Mutations in a minibinder against the anti-anti-sigma factor of Cellulomonas marina

The target was the anti-anti-sigma factor of Cellulomonas marina, or possibly one domain of it: MLCGMADSTPVPAAVSTAHGRVEVEPQDDGVVVRLAGDVDLLLAPHVREVVRAVEGARVQEIDVTDVTFVDSAGMALLIQVWVAGGRRRVPLRGAGDQVLELVAMMSLGELFDVWDGPRGGHATA

The starting design was a minibinder of 64 residues: RRILRQLRPYKDRLDDEDLTRAATYFLFGEAGGPPDPEAYAPDSPRFQEYARIARELVREVRAA

Predicted starting complex, target first:
């Protein structure tokens, strides 16, 4: 079914490496992108599939709750999602300290809207 | 060069396009990010300059 679909219609995609995973979930009015595990350079071969699944759709959020490692090469995936979704600011859900640090270090605050709630899980009990 | 050291472990795992993309974003990371988010767009002058440098770095990785 996914073969032969060439237009902007959102298409489900799930991509995994040995250490990390990215999924694009269709929603009624766009897509949600979910990341987990190690978000690094090993996800690079899968960027094209993710971009195709996102392209032309409204990106409702990028969920990074389950990300355990991220670096600047891994942020490439998030930035390319921003491009594919029309260069509109995208909410980040569940951002931990590593993601927040990279957003600050790479000046990505105009690309990604970092919600205050992501720290609830590892704050003081 | 730090970026070359970051790329070498992956030279047999990634093709030139994927290595170049990774190197481009490593350059953005080392520079500390531009003040204008438009610089992250692939058609921007800043992205294109970093991509040009990144292609040279990938050639060095492949030549070694």
């Amino acid at each position: 079914m996914l073969c032969g679909m060439a237009d902007s219609t959102p298409v489900p995609a799930a991509v995994s490496t040995a250490h990390g995973r990215v999924e694009v979930e269709p929603q009624d009015d766009g897509v949600v992108v979910r990341l987990a595990g190690d978000v690094d350079l090993l996800l690079a071969p899968h960027v094209r599939e993710v971009v195709r699944a996102v392209e032309g759709a409204r990106v409702q959020e990028i969920d990074v709750t389950d990300v355990t490692f991220v670096d600047s090469a891994g942020m490439a995936l998030l930035i390319q999602v921003w491009v594919a979704g029309g260069r509109r600011r995208v909410p980040l859900r569940g951002a931990g300290d590593q993601v927040l640090e990279l957003v600050a270090m790479m000046s990505l605050g105009e690309l990604f809207d970092v919600w205050d709630g992501p720290r609830g899980g590892h704050a003081t009990a | 060069r730090r970026i070359l050291r970051q790329l070498r472990p992956y030279k047999d795992r990634l093709d030139d396009e994927d290595l170049t993309r990774a190197a481009t974003y490593f350059l953005f990371g080392e520079a500390g990010g531009p003040p204008d988010p438009e610089a992250y767009a692939p058609d921007s002058p800043r992205f294109q300059e970093y991509a040009r440098i990144a292609r040279e770095l990938v050639r060095e990785v492949r030549a070694a």

All structures and effects on binding were predicted rather than measured, and they may be mistaken.

The first round put asparagine in place of the binder's Asp18, a second-helix residue that lay against the target's Ala44 and formed a salt bridge with its Arg48. In comparison to the starting design, the variant showed a predicted loss of affinity. It could not be placed reliably on the target. Asparagine has nearly the shape of aspartate but no charge, so the lost attraction to Arg48 was the likely cause. The starting sequence remained the working design, on which further mutations were made.

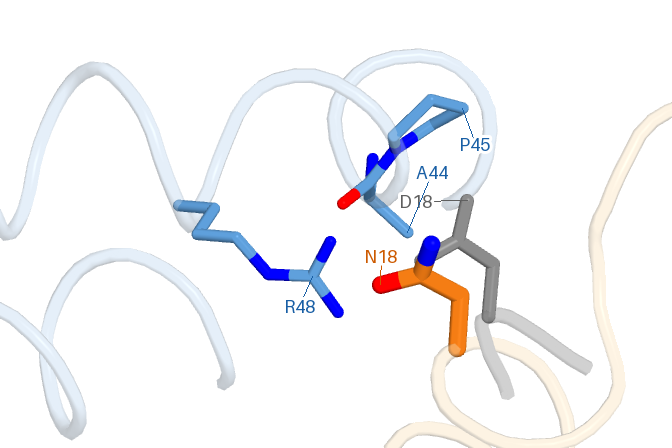
Asparagine in place of Asp18 near the target's Ala44, Pro45 and Arg48, with the old side chain gray, the new one orange and target residues blue. Dashes in these pictures mark polar contacts in a single prediction; a bond that most other predictions lack is treated as absent in the text.

The second round introduced asparagine in place of Arg13, phenylalanine in place of Tyr25 and leucine in place of Phe28. Tyr25 had rested on the target's Ala76 and Ile79, while Arg13 and Phe28 only grazed its Leu42 and Met106, respectively. Once these mutations were introduced, the design became a weaker binder in the prediction. No dependable complex emerged, and the loss could not be traced to one mutation.

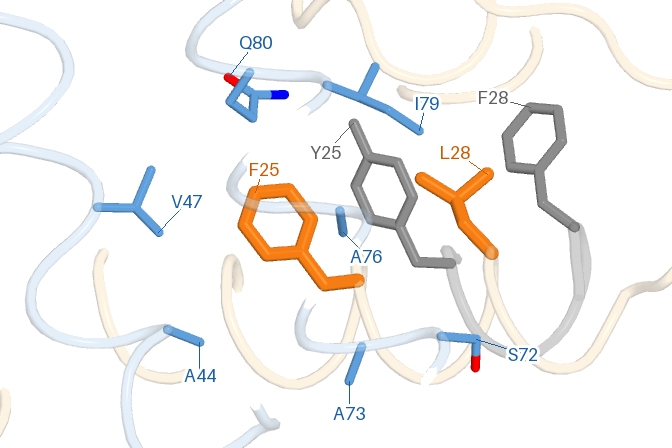
Phenylalanine in place of Tyr25 and leucine in place of Phe28, with target residues including Ala76, Ile79 and Gln80.

The third round put alanine in place of Pro34, a loop residue in marginal contact with the target's Met106 and Ser107. The prediction marked this as probably a neutral change. Alanine kept the same light contacts, and the binder's Pro37 gained one with the target's Trp82. The proline ring seemed dispensable here, but the mutation was not retained.

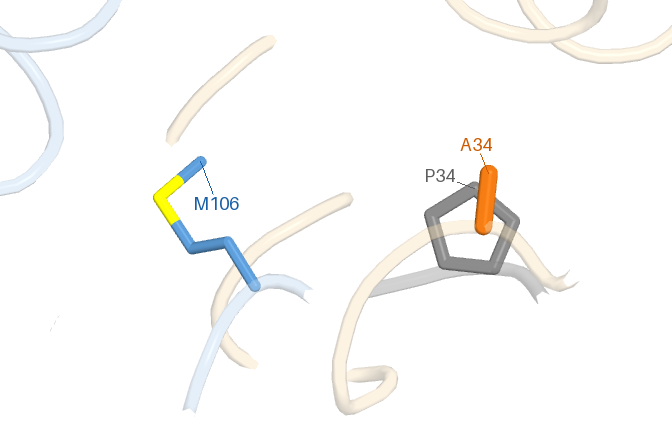
Alanine in place of Pro34, beside the target's Met106.

The fourth round placed leucine where Phe26 of the second helix had met the target's Leu41 and Ala73. Relative to the working design, the variant showed a computed loss of affinity, and its placement was uncertain. Leucine is also hydrophobic, but it may have been too short to replace the ring's contacts while offering no new interaction.

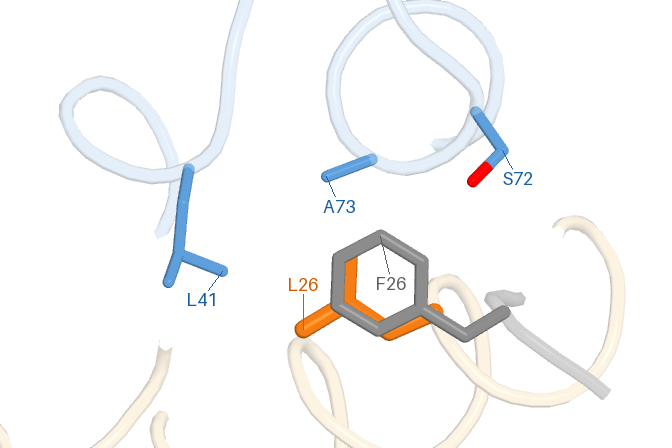
Leucine in place of Phe26, with the target's Leu41, Ser72 and Ala73.

The fifth round combined leucine in place of Asp18, the partner of the target's Arg48, with methionine in place of both Pro37 and Tyr40. In the binder's loop, Pro37 had touched the target's Glu110 and Leu111, while Tyr40 lay against Ile79, Leu108 and Leu111 and hydrogen bonded to the backbone of Met106. With these mutations, the design was predicted to bind far more weakly. It had no credible bound position, plausibly because a charge pair, a rigid loop residue and an aromatic anchor were removed together.

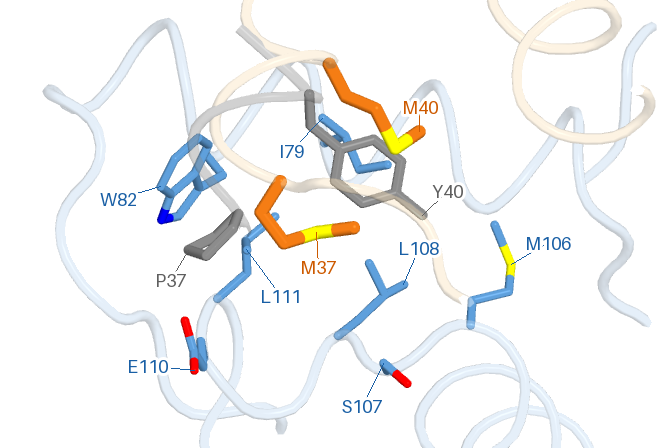
Methionine in place of Tyr40 and Pro37, with target residues including Ile79, Met106, Leu108 and Leu111.

The sixth round introduced phenylalanine in place of Tyr10, lysine in place of Arg21 and glutamate in place of Pro37. On the target, Tyr10 had covered Leu41 and Leu42, Arg21 had sat near the like-charged Arg48, and Pro37 had met Glu110 and Leu111. The combination was assessed as probably a worse binder, and its docking was uncertain. Lysine preserved the positive charge near Arg48, and glutamate may have added a repulsion from Glu110.

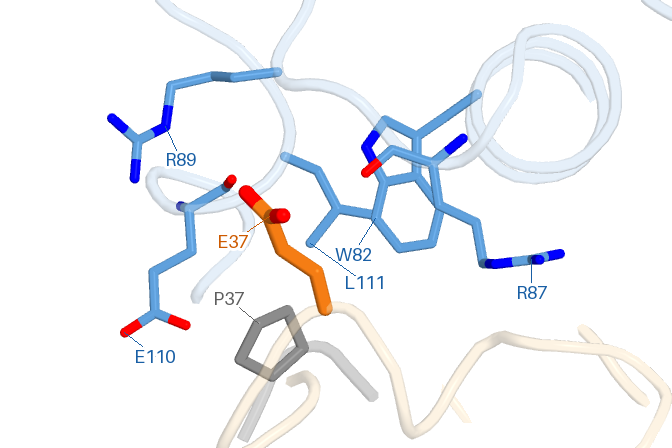
Glutamate in place of Pro37, with target residues including Trp82, Glu110 and Leu111.

The seventh round put proline in place of Leu14, leucine in place of Ala22 and aspartate in place of Gly33. Leu14 and Ala22 both touched the target's Leu41, with Leu14 also reaching Pro45, and Gly33 skimmed the target from Met105 to Ser107. Against the working design, the variant showed a large predicted loss of affinity. No reliable complex was found. Crowding at position 22 or an altered backbone in either loop could have been responsible.

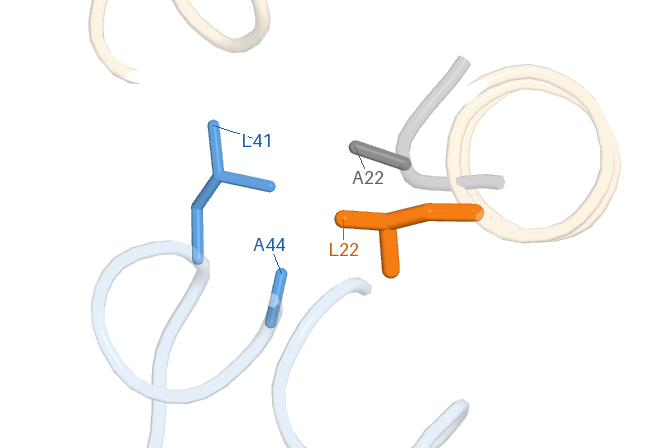
Leucine in place of Ala22, with the target's Leu41 and Ala44.

The eighth round introduced aspartate in place of Glu17, tyrosine in place of Arg21 and aspartate in place of Glu38. Glu17 had formed a salt bridge with the target's Arg48, Arg21 had lain near that same arginine, and Glu38 had no lasting contact. Once these were introduced, the design became a tighter binder in the model. Tyr21 settled on the target's Val47, Ala76 and Gln80, Asp38 paired with its Arg87, and the binder's Arg13 came to rest on Leu42. Asp17 made no stable contact. Exchanging a repulsive charge for a packing ring, together with the new salt bridge, probably outweighed the bridge that was lost. This variant became the working design.

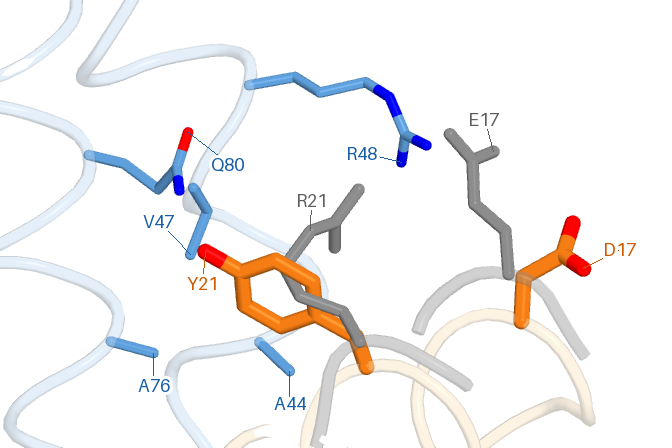
Tyrosine in place of Arg21 and aspartate in place of Glu17, with target residues including Val47, Arg48, Ala76 and Gln80.

The ninth round put asparagine in place of Asp18, leucine in place of Tyr25 and phenylalanine in place of Tyr40. Asp18 now lay against the target's Ala44 and Pro45. Both tyrosines touched its Ile79, with Tyr25 hydrogen bonding to Gln80 and Tyr40 to the Met106 backbone. The prediction classed the variant as probably a much worse binder, with no settled position on the target. Neither leucine nor phenylalanine has a side chain able to make such bonds, which may have compounded the cost of Asn18 seen earlier.

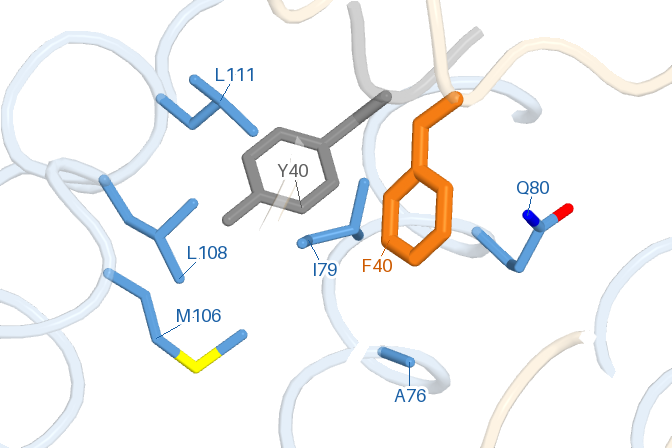
Phenylalanine in place of Tyr40, with target residues including Ile79, Met106 and Leu108.

The tenth round again used asparagine in place of Asp18 and phenylalanine in place of Tyr40, adding tryptophan in place of Phe47, a third-helix residue with no persistent target contact. Compared with the working design, this binder showed a large computed loss of affinity and could not be docked with confidence. Keeping Tyr25 was thus insufficient. The shared mutations were the likelier cause, although tryptophan might also have disturbed the fold.

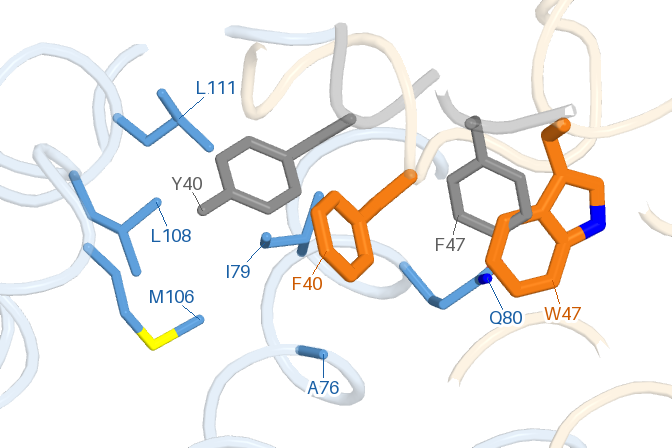
Phenylalanine in place of Tyr40 and tryptophan in place of Phe47, with target residues including Ile79, Met106 and Leu108.

The eleventh round put serine in place of Arg1, at the binder's amino terminus, which made no sustained contact with the target. With this mutation, the design became a much tighter binder in the prediction. Ser1 also made no such contact, and the only addition was between the binder's Tyr21 and the target's Ala44. The contacts did not explain so large an effect. The mutation was carried forward.

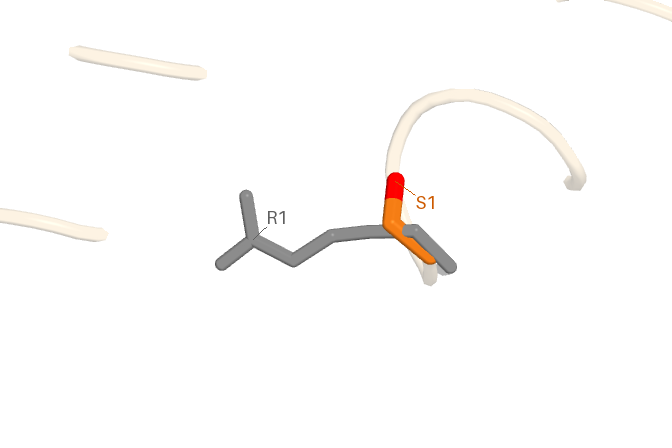
Serine in place of Arg1, with no target residue close enough to be drawn.

The twelfth round introduced leucine in place of Tyr25 and glutamine in place of both Asp38 and Tyr40. Asp38 had paired with the target's Arg87, and the tyrosines had packed around its Ile79 while bonding to Gln80 and Met106. The result was modelled as probably a far worse binder. No trustworthy complex was obtained, consistent with the removal of two aromatic rings and a salt bridge.

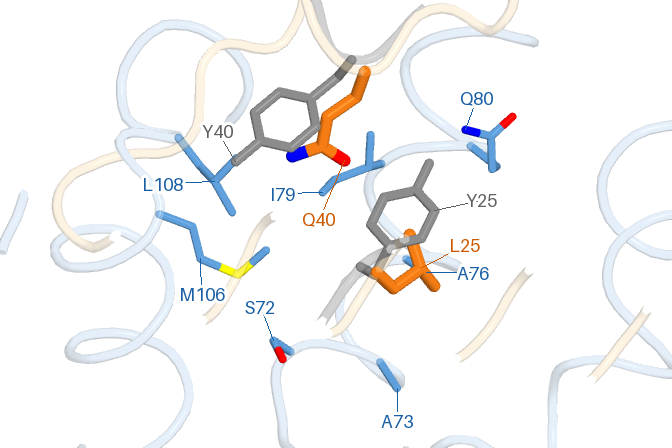
Leucine in place of Tyr25 and glutamine in place of Tyr40, overlaid on the earlier complex near the target's Ala76, Ile79, Gln80 and Met106.

The thirteenth round put alanine in place of Tyr10, leucine in place of Tyr21 and arginine in place of Phe26. On the target, Tyr10 had touched Leu41 and Leu42, Tyr21 had spanned Ala44, Val47, Ala76 and Gln80, and Phe26 had met Leu41 and Ala73. In comparison to the working design, the variant showed a predicted gain in affinity. Ala10 still reached Leu41, and Leu21 kept Val47 and Ala76. Arg26 lay along Ala73 and Asp71 and formed a salt bridge with the latter. Unlike the leucine tried there, arginine offered both length and a complementary charge, a plausible though unisolated source of the gain. All three mutations entered the working design.

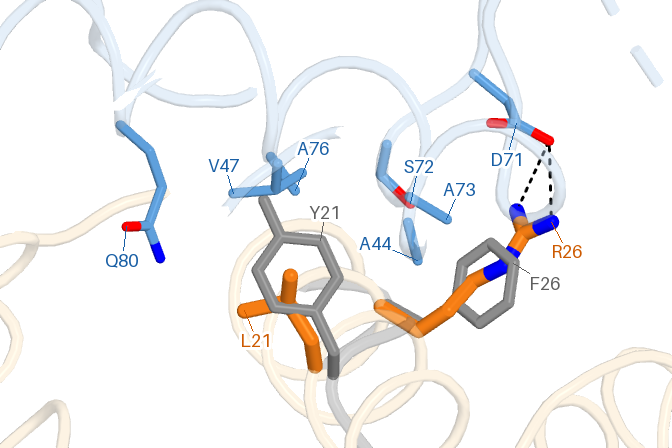
Leucine in place of Tyr21 and arginine in place of Phe26, with target residues including Val47, Asp71, Ala73 and Ala76.

The fourteenth round introduced tyrosine in place of Leu21, leucine in place of Gly29 and alanine in place of Pro34. Leu21 had rested on the target's Val47 and Ala76, Gly29 had brushed its Ser72, Met105 and Met106, and Pro34 had grazed Met106 and Ser107. Once these were introduced, the design was expected to bind far more weakly. Tyr21 regained its broader contacts and hydrogen bonded to the target backbone at Ala76 and Leu77, while Leu29 pressed on Ser72, Met105 and Met106. However, Arg26 lost its salt bridge to Asp71 and its contact with Ala73, and the binder's Pro42 left the target's Val83. Because Tyr21 and Ala34 had each been tolerated before, the bulk of Leu29 was the likeliest cause.

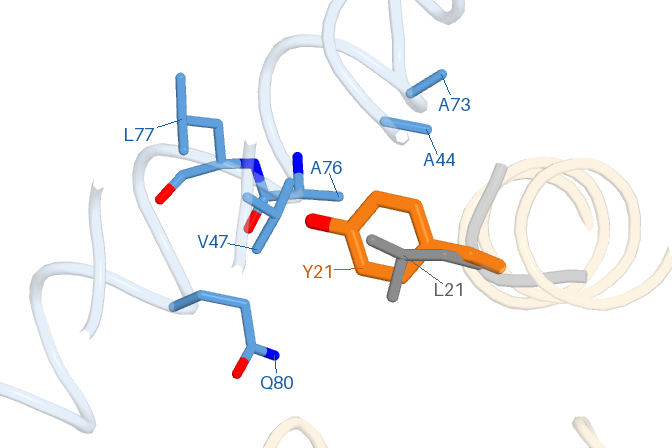
Tyrosine in place of Leu21, with target residues including Val47, Ala76, Leu77 and Gln80.

The fifteenth round put phenylalanine in place of Leu7, glutamate in place of Asp12 and leucine in place of Gly33. Leu7 had lightly touched the target's Leu41, Gly33 had skimmed its Met105 to Ser107, and Asp12 had no regular partner. The prediction marked the variant as probably a worse binder. It bound in a different arrangement, with Phe7 on the target's Met105 and neither Glu12 nor Leu33 engaged. The larger side chains at positions 7 and 33 may have fitted the original arrangement poorly.

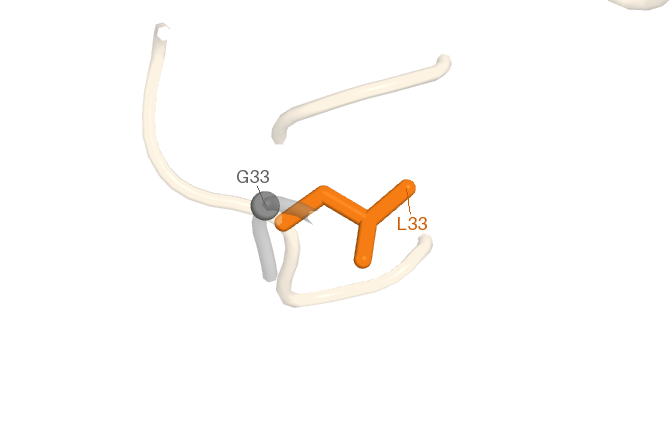
Leucine in place of Gly33, with the old binder overlaid on the variant's complex and no target residue near enough to be drawn.

The sixteenth round introduced glutamine in place of Leu7, lysine in place of Ala10 and tyrosine in place of Leu14. All three had bordered the target's Leu41, and Leu14 also touched Pro45. Relative to the working design, the variant showed a large predicted loss of affinity and lacked a convincing bound position. Surrounding a hydrophobic target residue with more polar side chains was a likely reason.

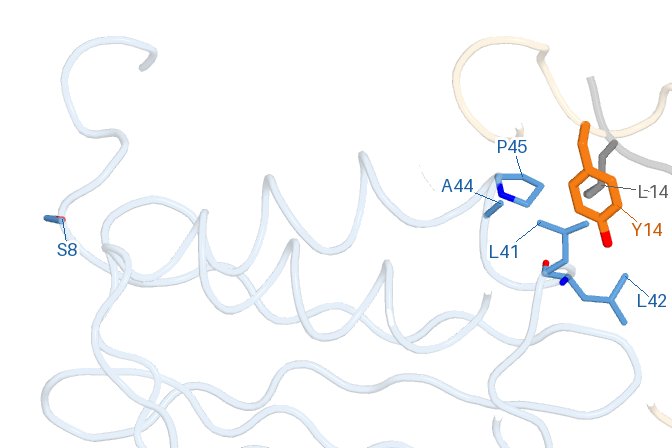
Tyrosine in place of Leu14, with target residues including Leu41, Leu42 and Pro45.

The seventeenth round put serine in place of Arg13, tyrosine in place of Leu14 and leucine in place of Asp18. Arg13 had lain on the target's Leu42, Leu14 on Leu41 and Pro45, and Asp18 on Ala44 and Pro45 while pairing with Arg48. With these mutations, the design became a far weaker binder in the model, and its position was unresolved. The lost charge pair and altered packing along this target helix may both have contributed.

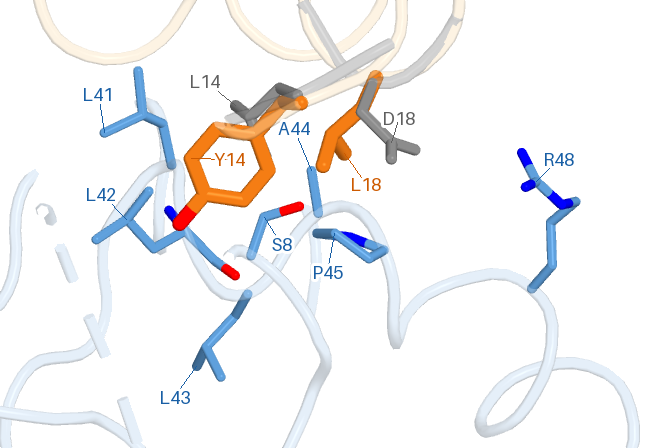
Tyrosine in place of Leu14 and leucine in place of Asp18, overlaid on the earlier complex near the target's Leu41, Pro45 and Arg48.

The eighteenth round introduced arginine in place of Leu14, isoleucine in place of Leu21 and glutamate in place of Asp38. Their target partners had been Leu41 and Pro45, Val47 and Ala76, and Arg87, respectively. The variant was assessed as probably a much worse binder, and no reliable complex was produced. Arginine on a hydrophobic patch was the most drastic change and the main suspect, although the other two could not be excluded.

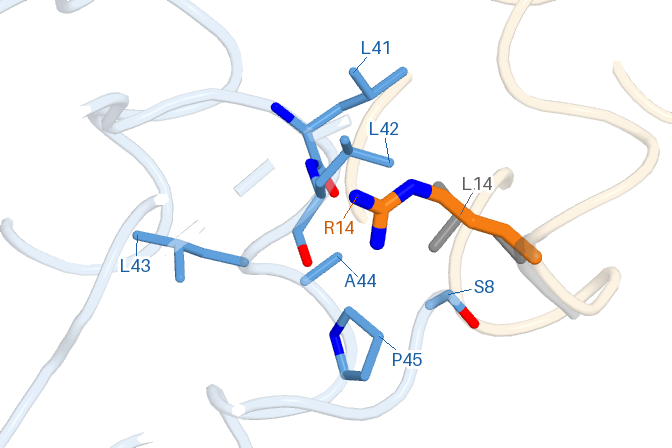
Arginine in place of Leu14, overlaid on the earlier complex near the target's Leu41, Leu42 and Pro45.

The best design overall was that of the thirteenth round, which had a confidently modelled interface and was predicted to bind far better than the start. It carried Ser1, Ala10, Asp17, Leu21, Arg26 and Asp38, and its sequence was: SRILRQLRPAKDRLDDDDLTLAATYRLFGEAGGPPDPDAYAPDSPRFQEYARIARELVREVRAA

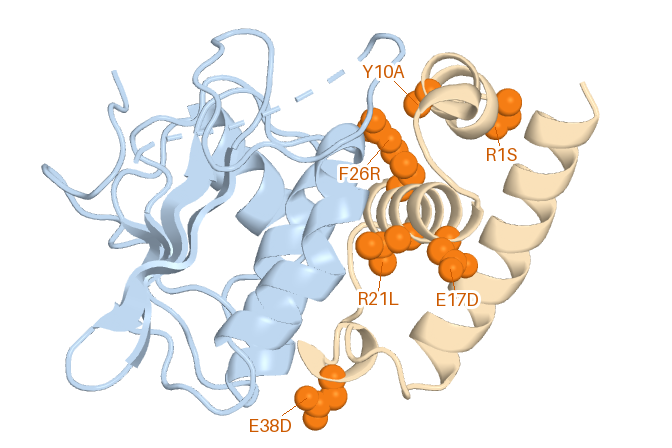
The whole final complex, with the target pale blue, the binder pale orange and the side chains that differ from the start as orange spheres.

Taken together, the predictions favored hydrophobic packing supported by complementary charges. The target's Leu41 and Pro45 were served by the binder's Leu14, with the small Ala10 and Ala22 also on Leu41. Position 21 suited an uncharged packing residue, leucine or tyrosine, over the target's Val47 and Ala76. Tyr25 and Tyr40 covered the target's Ile79, and Tyr40 extended to Leu108 and Leu111 while bonding to the Met106 backbone. Nearby, the binder's Pro37 and Pro42 met Leu111 and Val83. The favored charges were aspartate at position 18 for the target's Arg48, arginine at 26 for its Asp71, and aspartates at 38 and 43 for its Arg87. Serine was strongly preferred to arginine at position 1, for no evident structural reason.

The predictions disfavored removing the charge of Asp18 and putting leucine at position 26, both tested singly. With less certainty, since the evidence came from combined mutations, they also disfavored replacing Leu14, Tyr25 or Tyr40, keeping a positive charge at position 21, and enlarging Ala22, Gly29 or Gly33.